Researcher: The target is a cupin type-2 domain-containing protein from Actinomycetes: MMSTRVVSTAGEGEELTAPDATITVRISGKHTGGAFELFEVDAPRGEAAPPHRTPWPKAYYVVHGRMAVLLDGELHDLSPGSAIVIPPNAPHTFTVHTPSVQFLAFAVGDVMSAFFRDLSSHGLEALGRHGVTQ

The starting binder is this nanobody, numbered sequentially along its chain: QVQLQESGGGLVQAGGSLRLSCAGSGRLSNFFALAWFRQAPGKEREFVSSINMTDGKAVYRDSVKGRFTIARDNAANAVYLQMNSLKPEDTAVYYCAALNLANIFLYWGQGTQVTVSS

A model of the two together, with the target as the first chain:
């Protein structure tokens, strides 16, 4: 395993901001030898979105606020301390019940950060390149 | 549900200009990005341009750089594609699309036909 930084403090990490969420790379795959990544997601209450599919496995863990995850057609209410697994290619979306929510997204591999960098740098062509579908 | 509607398409001579508009039933500035895609008969839909709705940064397909300009007007709740120096190979149905960041879903308009005659 490559030598990696062992601590990520608040305010560190690459950040991508939009009206529907801020996504911060808290642990990059570069620091885990490509094994996993950790993201902080801060999202206000907003309009519901239909489900999408991502080919990488991930999990959410709620830190503050309340949200619901629609996963494979089933609705799961999540409060702080709740966790949910998102299997690869399972259709999913989330909605925010409180004025805002903060949750951690754990992603297997190093694909999720690569996807967000590609999306930011090259626009919506990134969806097809990374297998993100609806 | 957000609905997107394109307008401004039509028939134009090579070298001419058109301006496409994308309007939404909801506020377009609530999306991470707005984009234009196009699809010619028998071809796959392809990316043309996008604009980040937070910072206004635009991205262009190489073949349209310098000829096409994407712009937003948040007060009018619209995104535009100014198409100059049009070529016959620009002939396609043009689609507006909108993307959220965390709940990744592309909302699509109905499309508007652009036909460039030689």
């Amino acid at each position: 395993m490559m030598s990696t930084r062992v601590v990520s403090t608040a305010g560190e990490g690459e950040e991508l901001t939009a009206p529907d969420a801020t996504i911060t790379v808290r642990i990059s795959g570069k620091h885990t030898g490509g094994a996993f990544e950790l993201f902080e997601v801060d999202a206000p209450r907003g309009e519901a979105a239909p489900p999408h599919r991502t080919p990488w496995p991930k999990a959410y863990y709620v830190v503050h606020g309340r949200m619901a995850v629609l996963l494979d057609g089933e609705l799961h209410d999540l409060s702080p301390g709740s966790a949910i697994v998102i299997p690869p290619n399972a259709p999913h979306t989330f909605t925010v019940h409180t004025p805002s929510v903060q949750f951690l997204a754990f992603a297997v591999g190093d694909v999720m950060s690569a996807f967000f960098r590609d999306l930011s740098s090259h626009g919506l062509e990134a969806l097809g390149r990374h297998g993100v579908t609806q | 549900q957000v609905q997107l509607q394109e307008s401004g398409g039509g028939l134009v001579q090579a070298g001419g200009s058109l301006r496409l508009s994308c309007a939404g039933s909801g506020r377009l500035s609530n999306f991470f990005a707005l984009a234009w895609f196009r699809q010619a008969p028998g071809k796959e839909r392809e990316f043309v341009s996008s604009i980040n709705m937070t910072d206004g940064k635009a991205v262009y397909r190489d073949s349209v750089k310098g000829r096409f300009t994407i712009a937003r007007d948040n007060a009018a709740n619209a995104v535009y594609l100014q198409m100059n120096s049009l070529k016959p190979e620009d002939t396609a149905v043009y689609y507006c699309a909108a993307l959220n960041l965390a709940n990744i879903f592309l909302y699509w308009g109905q499309g508007t036909q652009v036909t460039v005659s030689s």

Modeller: All structures and changes in binding discussed here are computed predictions, unconfirmed by measurement.

Researcher: What does L106I, in the binder's CDR3, do?

Modeller: It is expected to help greatly. Leucine touches target L124 and L127 and makes a backbone hydrogen bond to Q134. Isoleucine gives up L124 and that bond, but lies against target L127, V132, T133 and Q134, while binder A33 and S50 pick up L124. Its branched shape may suit the target's tail, though contacts shift elsewhere too. This variant becomes the incumbent.

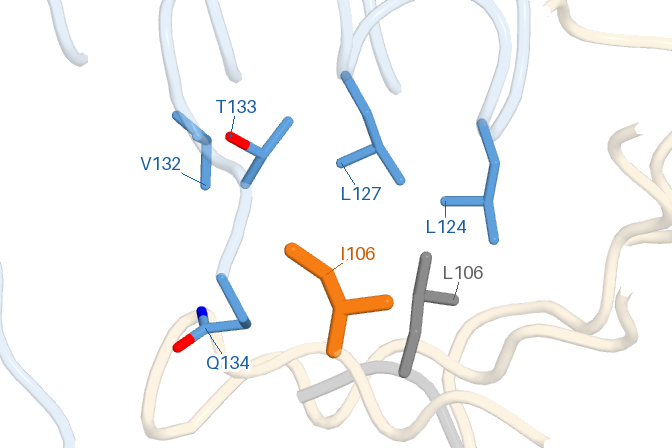
L106I near target L124, L127, V132, T133 and Q134, with the old side chain gray, the new one orange and target residues blue. The close-ups each come from a single predicted structure, whose polar contacts are dashed; only those that persist from model to model count as bonds in the text.

Researcher: And F31H/T54V, in CDR1 and CDR2?

Modeller: Predicted affinity is lower, so the incumbent stays. Before and after, position 31 only grazes target P19, and position 54 skims T17, A18 and P19. These contacts don't explain the drop.

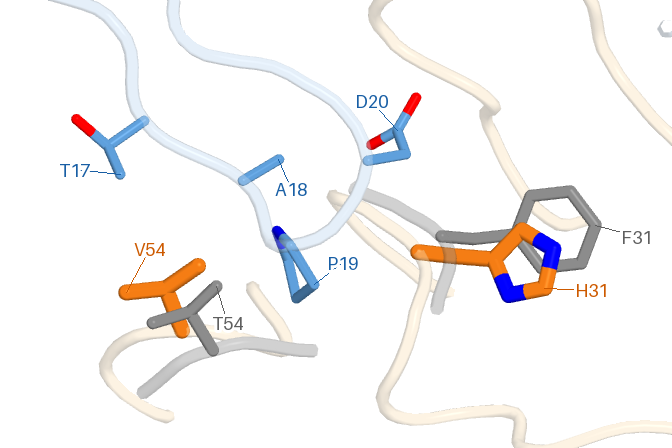
F31H/T54V beside target T17, A18, P19 and D20.

Researcher: What about F32Y in CDR1?

Modeller: Predicted affinity is essentially unchanged, and F32 is retained. Either ring rests on target L16, A18 and L119, so the added hydroxyl seems to offer this nonpolar patch little.

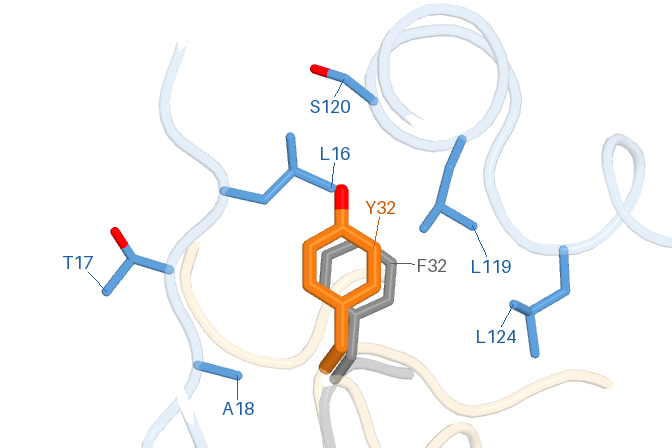
F32Y with target L16, A18 and L119.

Researcher: How does L99W in CDR3 fare?

Modeller: It is expected to hurt badly and is dropped. Leucine sits against target L119 and L124. Tryptophan keeps L119 and hydrogen-bonds to its backbone, but trades L124 for H122 and G123. Binder A33 and A35 also lose target L124, suggesting that the double ring is bulky enough to disturb the surrounding packing.

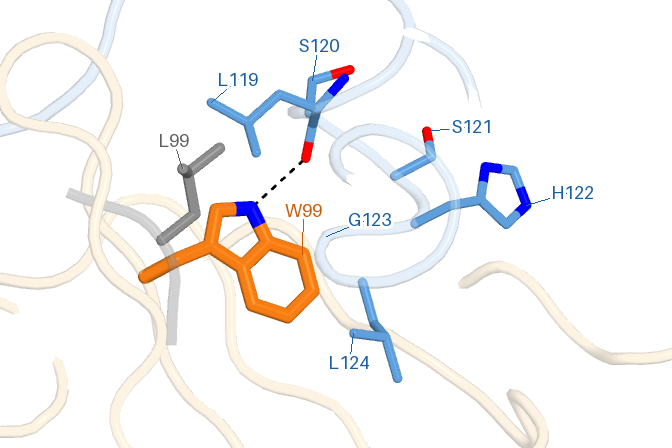
L99W along target residues L119 to L124.

Researcher: And L99F at the same position?

Modeller: Here predicted affinity is higher. Phenylalanine keeps target L119 and L124 and adds L127, while binder F32 also reaches L124. A single ring probably fills this leucine cluster more fully than leucine does, without tryptophan's crowding. The incumbent now carries L99F/L106I.

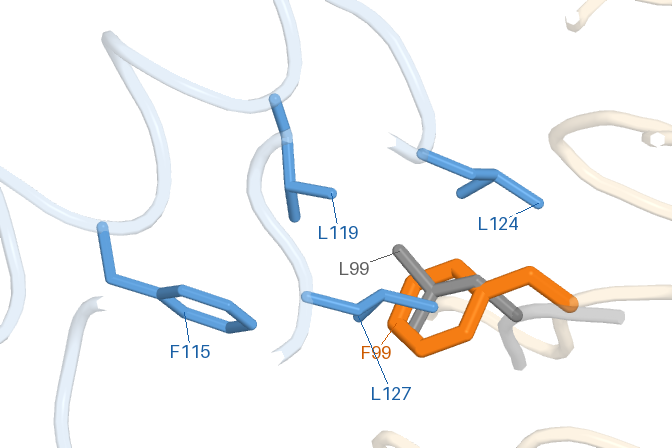
L99F among target F115, L119, L124 and L127.

Researcher: What happens with I104K in CDR3?

Modeller: Predicted affinity is much lower, so I104 stays. Isoleucine nestles against target H52, F115 and F116, whereas lysine finds no stable partner. Neighbouring binder N103 also loses its hydrogen bonds to target T93 and F94. This aromatic site likely offers too little compensation for burying a charge.

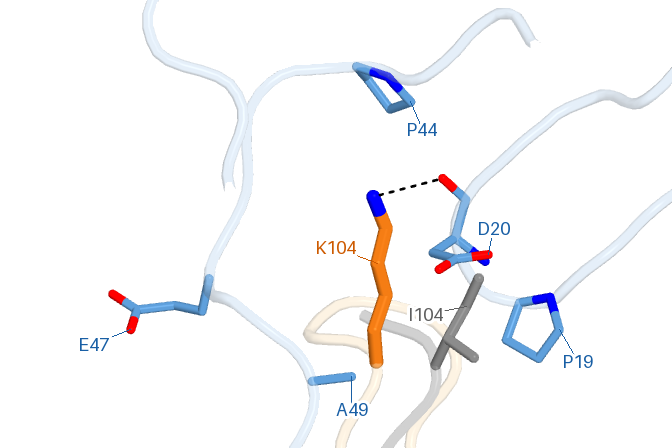
I104K, with the old binder laid onto the new pose, near target P19, D20, P44, E47 and A49.

Researcher: What about F105Y/I106L, which restores the original leucine in CDR3?

Modeller: The pair is expected to help. Tyrosine keeps phenylalanine's contacts with target P50 and Q134 but loses P51. In this comparison, both isoleucine and leucine at 106 touch target L127 and make a backbone hydrogen bond to Q134. The contacts leave the gain unexplained, and neither mutation can take the credit alone. The incumbent becomes the starting sequence with L99F/F105Y.

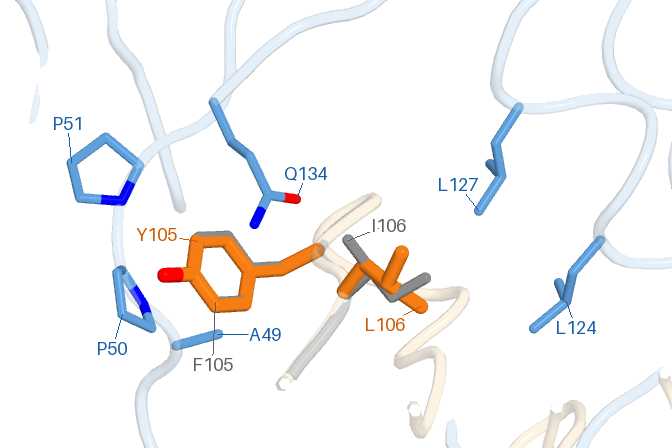
F105Y/I106L beside target P50, P51, L127 and Q134.

Researcher: How does F99L/Y105W, both in CDR3, compare?

Modeller: Its predicted affinity is far lower, and it is set aside. In the incumbent, F99 meets target L119, L124 and L127, and Y105 meets target P50 and Q134. The variant cannot be placed reliably on the target, so its contacts, and each mutation's share of the loss, are unknown.

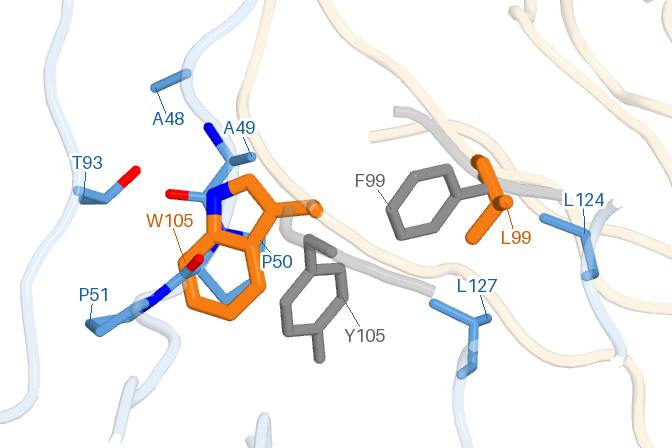
F99L/Y105W laid onto the earlier design's pose, near target A49, P50, P51, L124 and L127.

Researcher: And A35M, at the end of CDR1?

Modeller: That should hurt considerably, according to the prediction. Alanine touches target L124, but with methionine the nanobody adopts a different pose, where residue 35 meets target P57 and P88. There may be no room for a long side chain in the original arrangement. A35 is kept.

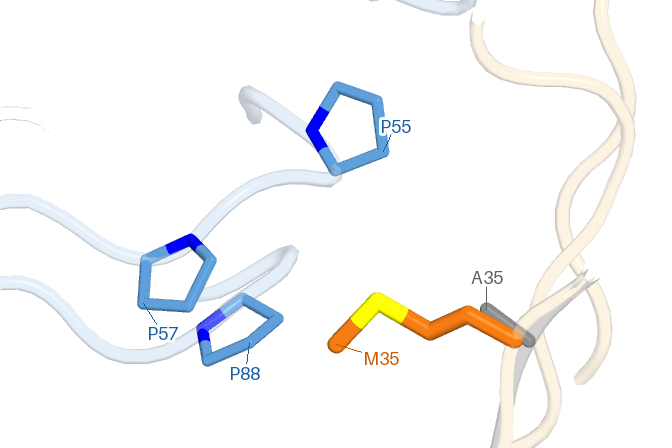
A35M, with the old binder laid onto the new pose, near target P55, P57 and P88.

Researcher: What does N30S/F31L do in CDR1?

Modeller: Predicted affinity falls sharply, leaving the incumbent in place. N30 only brushes target P19 and D20, while serine forms a backbone-to-backbone hydrogen bond with D20. Position 31 stays peripheral. Elsewhere, binder F99 and Y105 gain contacts, but F32, A102 and I104 lose their packing against target L124, D20 and H52, respectively. Those losses may outweigh the new bond.

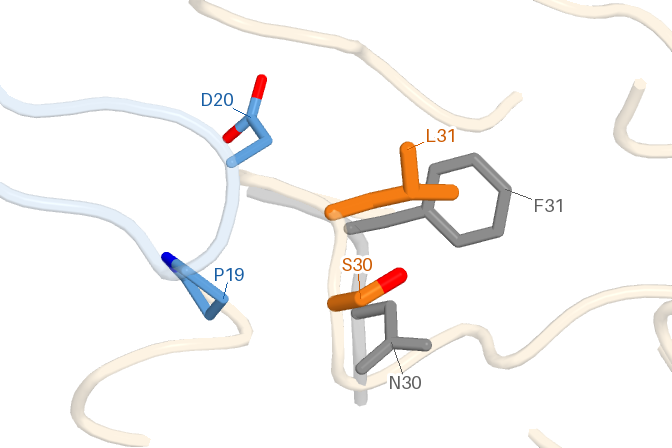
N30S/F31L next to target P19 and D20.

Researcher: What about L106N in CDR3?

Modeller: It is expected to hurt a great deal, so L106 remains. Asparagine preserves both the contact with target L127 and the backbone hydrogen bond to Q134, but a polar amide is probably a poorer partner for L127 than leucine or isoleucine. Binder F32 and S50 also lose packing against target L124, although binder F37 gains it.

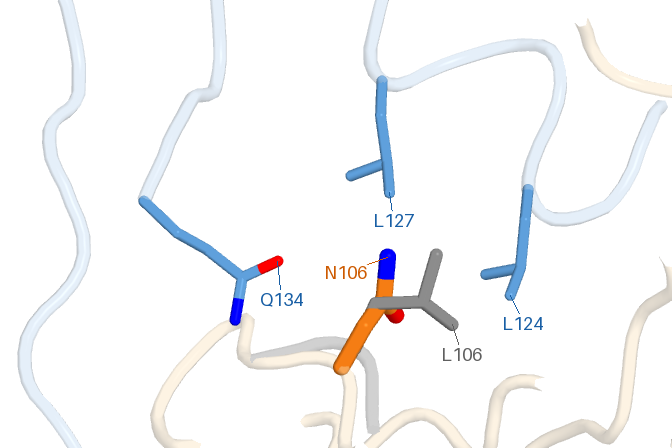
L106N with target L124, L127 and Q134.

Researcher: And S50P/F99H, in CDR2 and CDR3?

Modeller: Predicted affinity is much lower, and neither mutation is kept. Binder S50 hydrogen-bonds to the backbone of target L124, and binder F99 fills the leucine cluster. The variant has no dependable pose. Proline removes the hydroxyl and constrains the backbone, while histidine brings polarity to a greasy site, so either could be responsible.

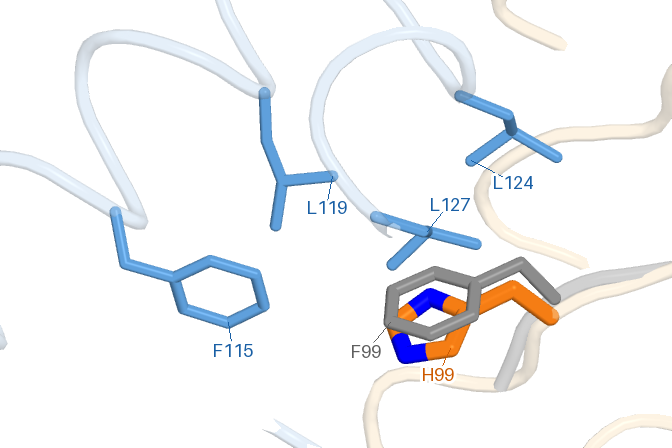
F99H, with the variant laid onto the earlier design's pose, among target F115, L119, L124 and L127.

Researcher: What does Y105W do on its own?

Modeller: It is expected to hurt severely, and tyrosine stays. Tryptophan retains target P50 and Q134 and even adds A49, so the contacts don't account for the loss. The larger ring may simply fit less well. This mutation could therefore explain part of the F99L/Y105W result.

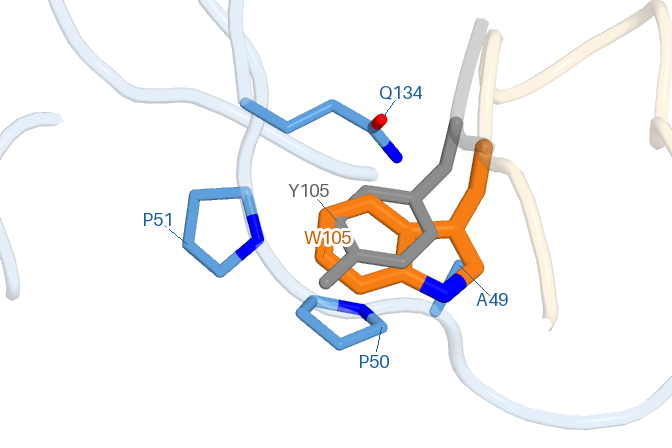
Y105W beside target A49, P50, P51 and Q134.

Researcher: How about L101D/A102I in CDR3?

Modeller: Predicted affinity drops steeply, and the incumbent holds. Binder L101 lies against target L16, A18, I23 and F116, binder A102 against target D20 and F94, and both make backbone hydrogen bonds to D20. No trustworthy pose emerges for the variant. Aspartate would put a charge in a hydrophobic patch near an acid, and isoleucine may crowd alanine's space.

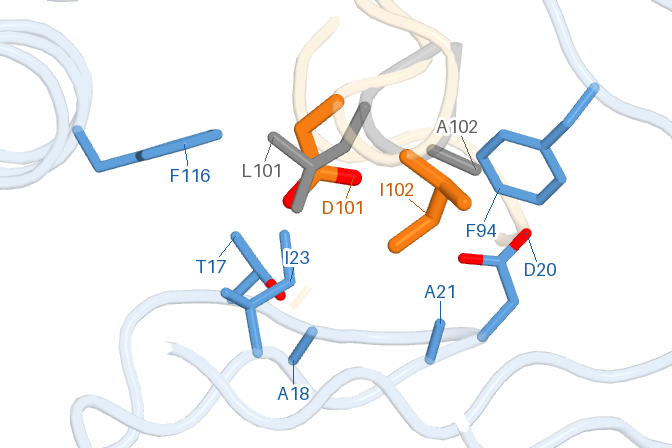
L101D/A102I near target A18, D20, I23, F94 and F116.

Researcher: And A102D/Y105N, in the same loop?

Modeller: This pair is expected to hurt greatly and is not carried forward. The variant's placement is too uncertain to assign contacts. Aspartate at 102 might repel target D20, which alanine touches, and asparagine at 105 lacks the ring that rests on target P50. Their effects cannot be separated.

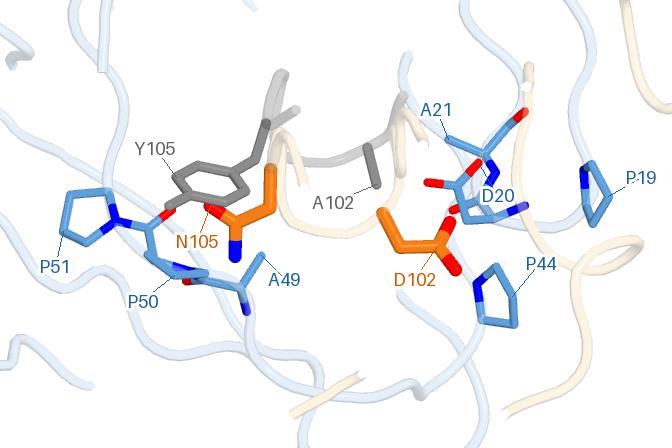
A102D/Y105N laid onto the earlier design's pose, near target P19, D20, A49, P50 and P51.

Researcher: Which design is best overall?

Modeller: The L99F/F105Y variant, which has a confidently modelled interface and much higher predicted affinity than the start: QVQLQESGGGLVQAGGSLRLSCAGSGRLSNFFALAWFRQAPGKEREFVSSINMTDGKAVYRDSVKGRFTIARDNAANAVYLQMNSLKPEDTAVYYCAAFNLANIYLYWGQGTQVTVSS

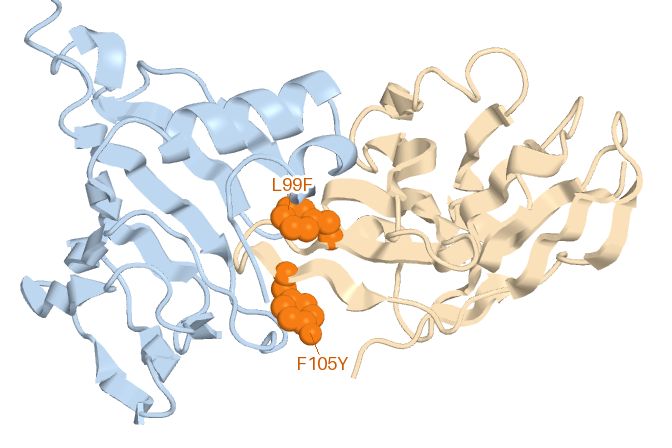
The final complex, with the target pale blue, the binder pale orange and the L99F/F105Y side chains as orange spheres.

Researcher: So what does this target want from a binder?

Modeller: The predictions favor a largely hydrophobic interface led by CDR3. Phenylalanine at 99 suits target L119, L124 and L127, supported by an aromatic residue at binder 32 and a small one at 35. Binder L101 and I104 cover the nonpolar surface around target F116, and position 106 favors leucine or isoleucine. At 105, a single aromatic ring suits target P50, though tyrosine's advantage appears only alongside I106L.

Hydrogen bonds surround this core: from the binder's backbone at 101 and 102 to target D20, from binder N103 to target T93 and F94, and from binder S50 to target L124.

The predictions argue against tryptophan at 99 or 105, methionine at 35, lysine at 104 and asparagine at 106. Aspartate at 101 or 102 also looks risky, although that evidence comes only from paired mutations. Side chains of fitting size and polarity are favored over those that merely add contacts.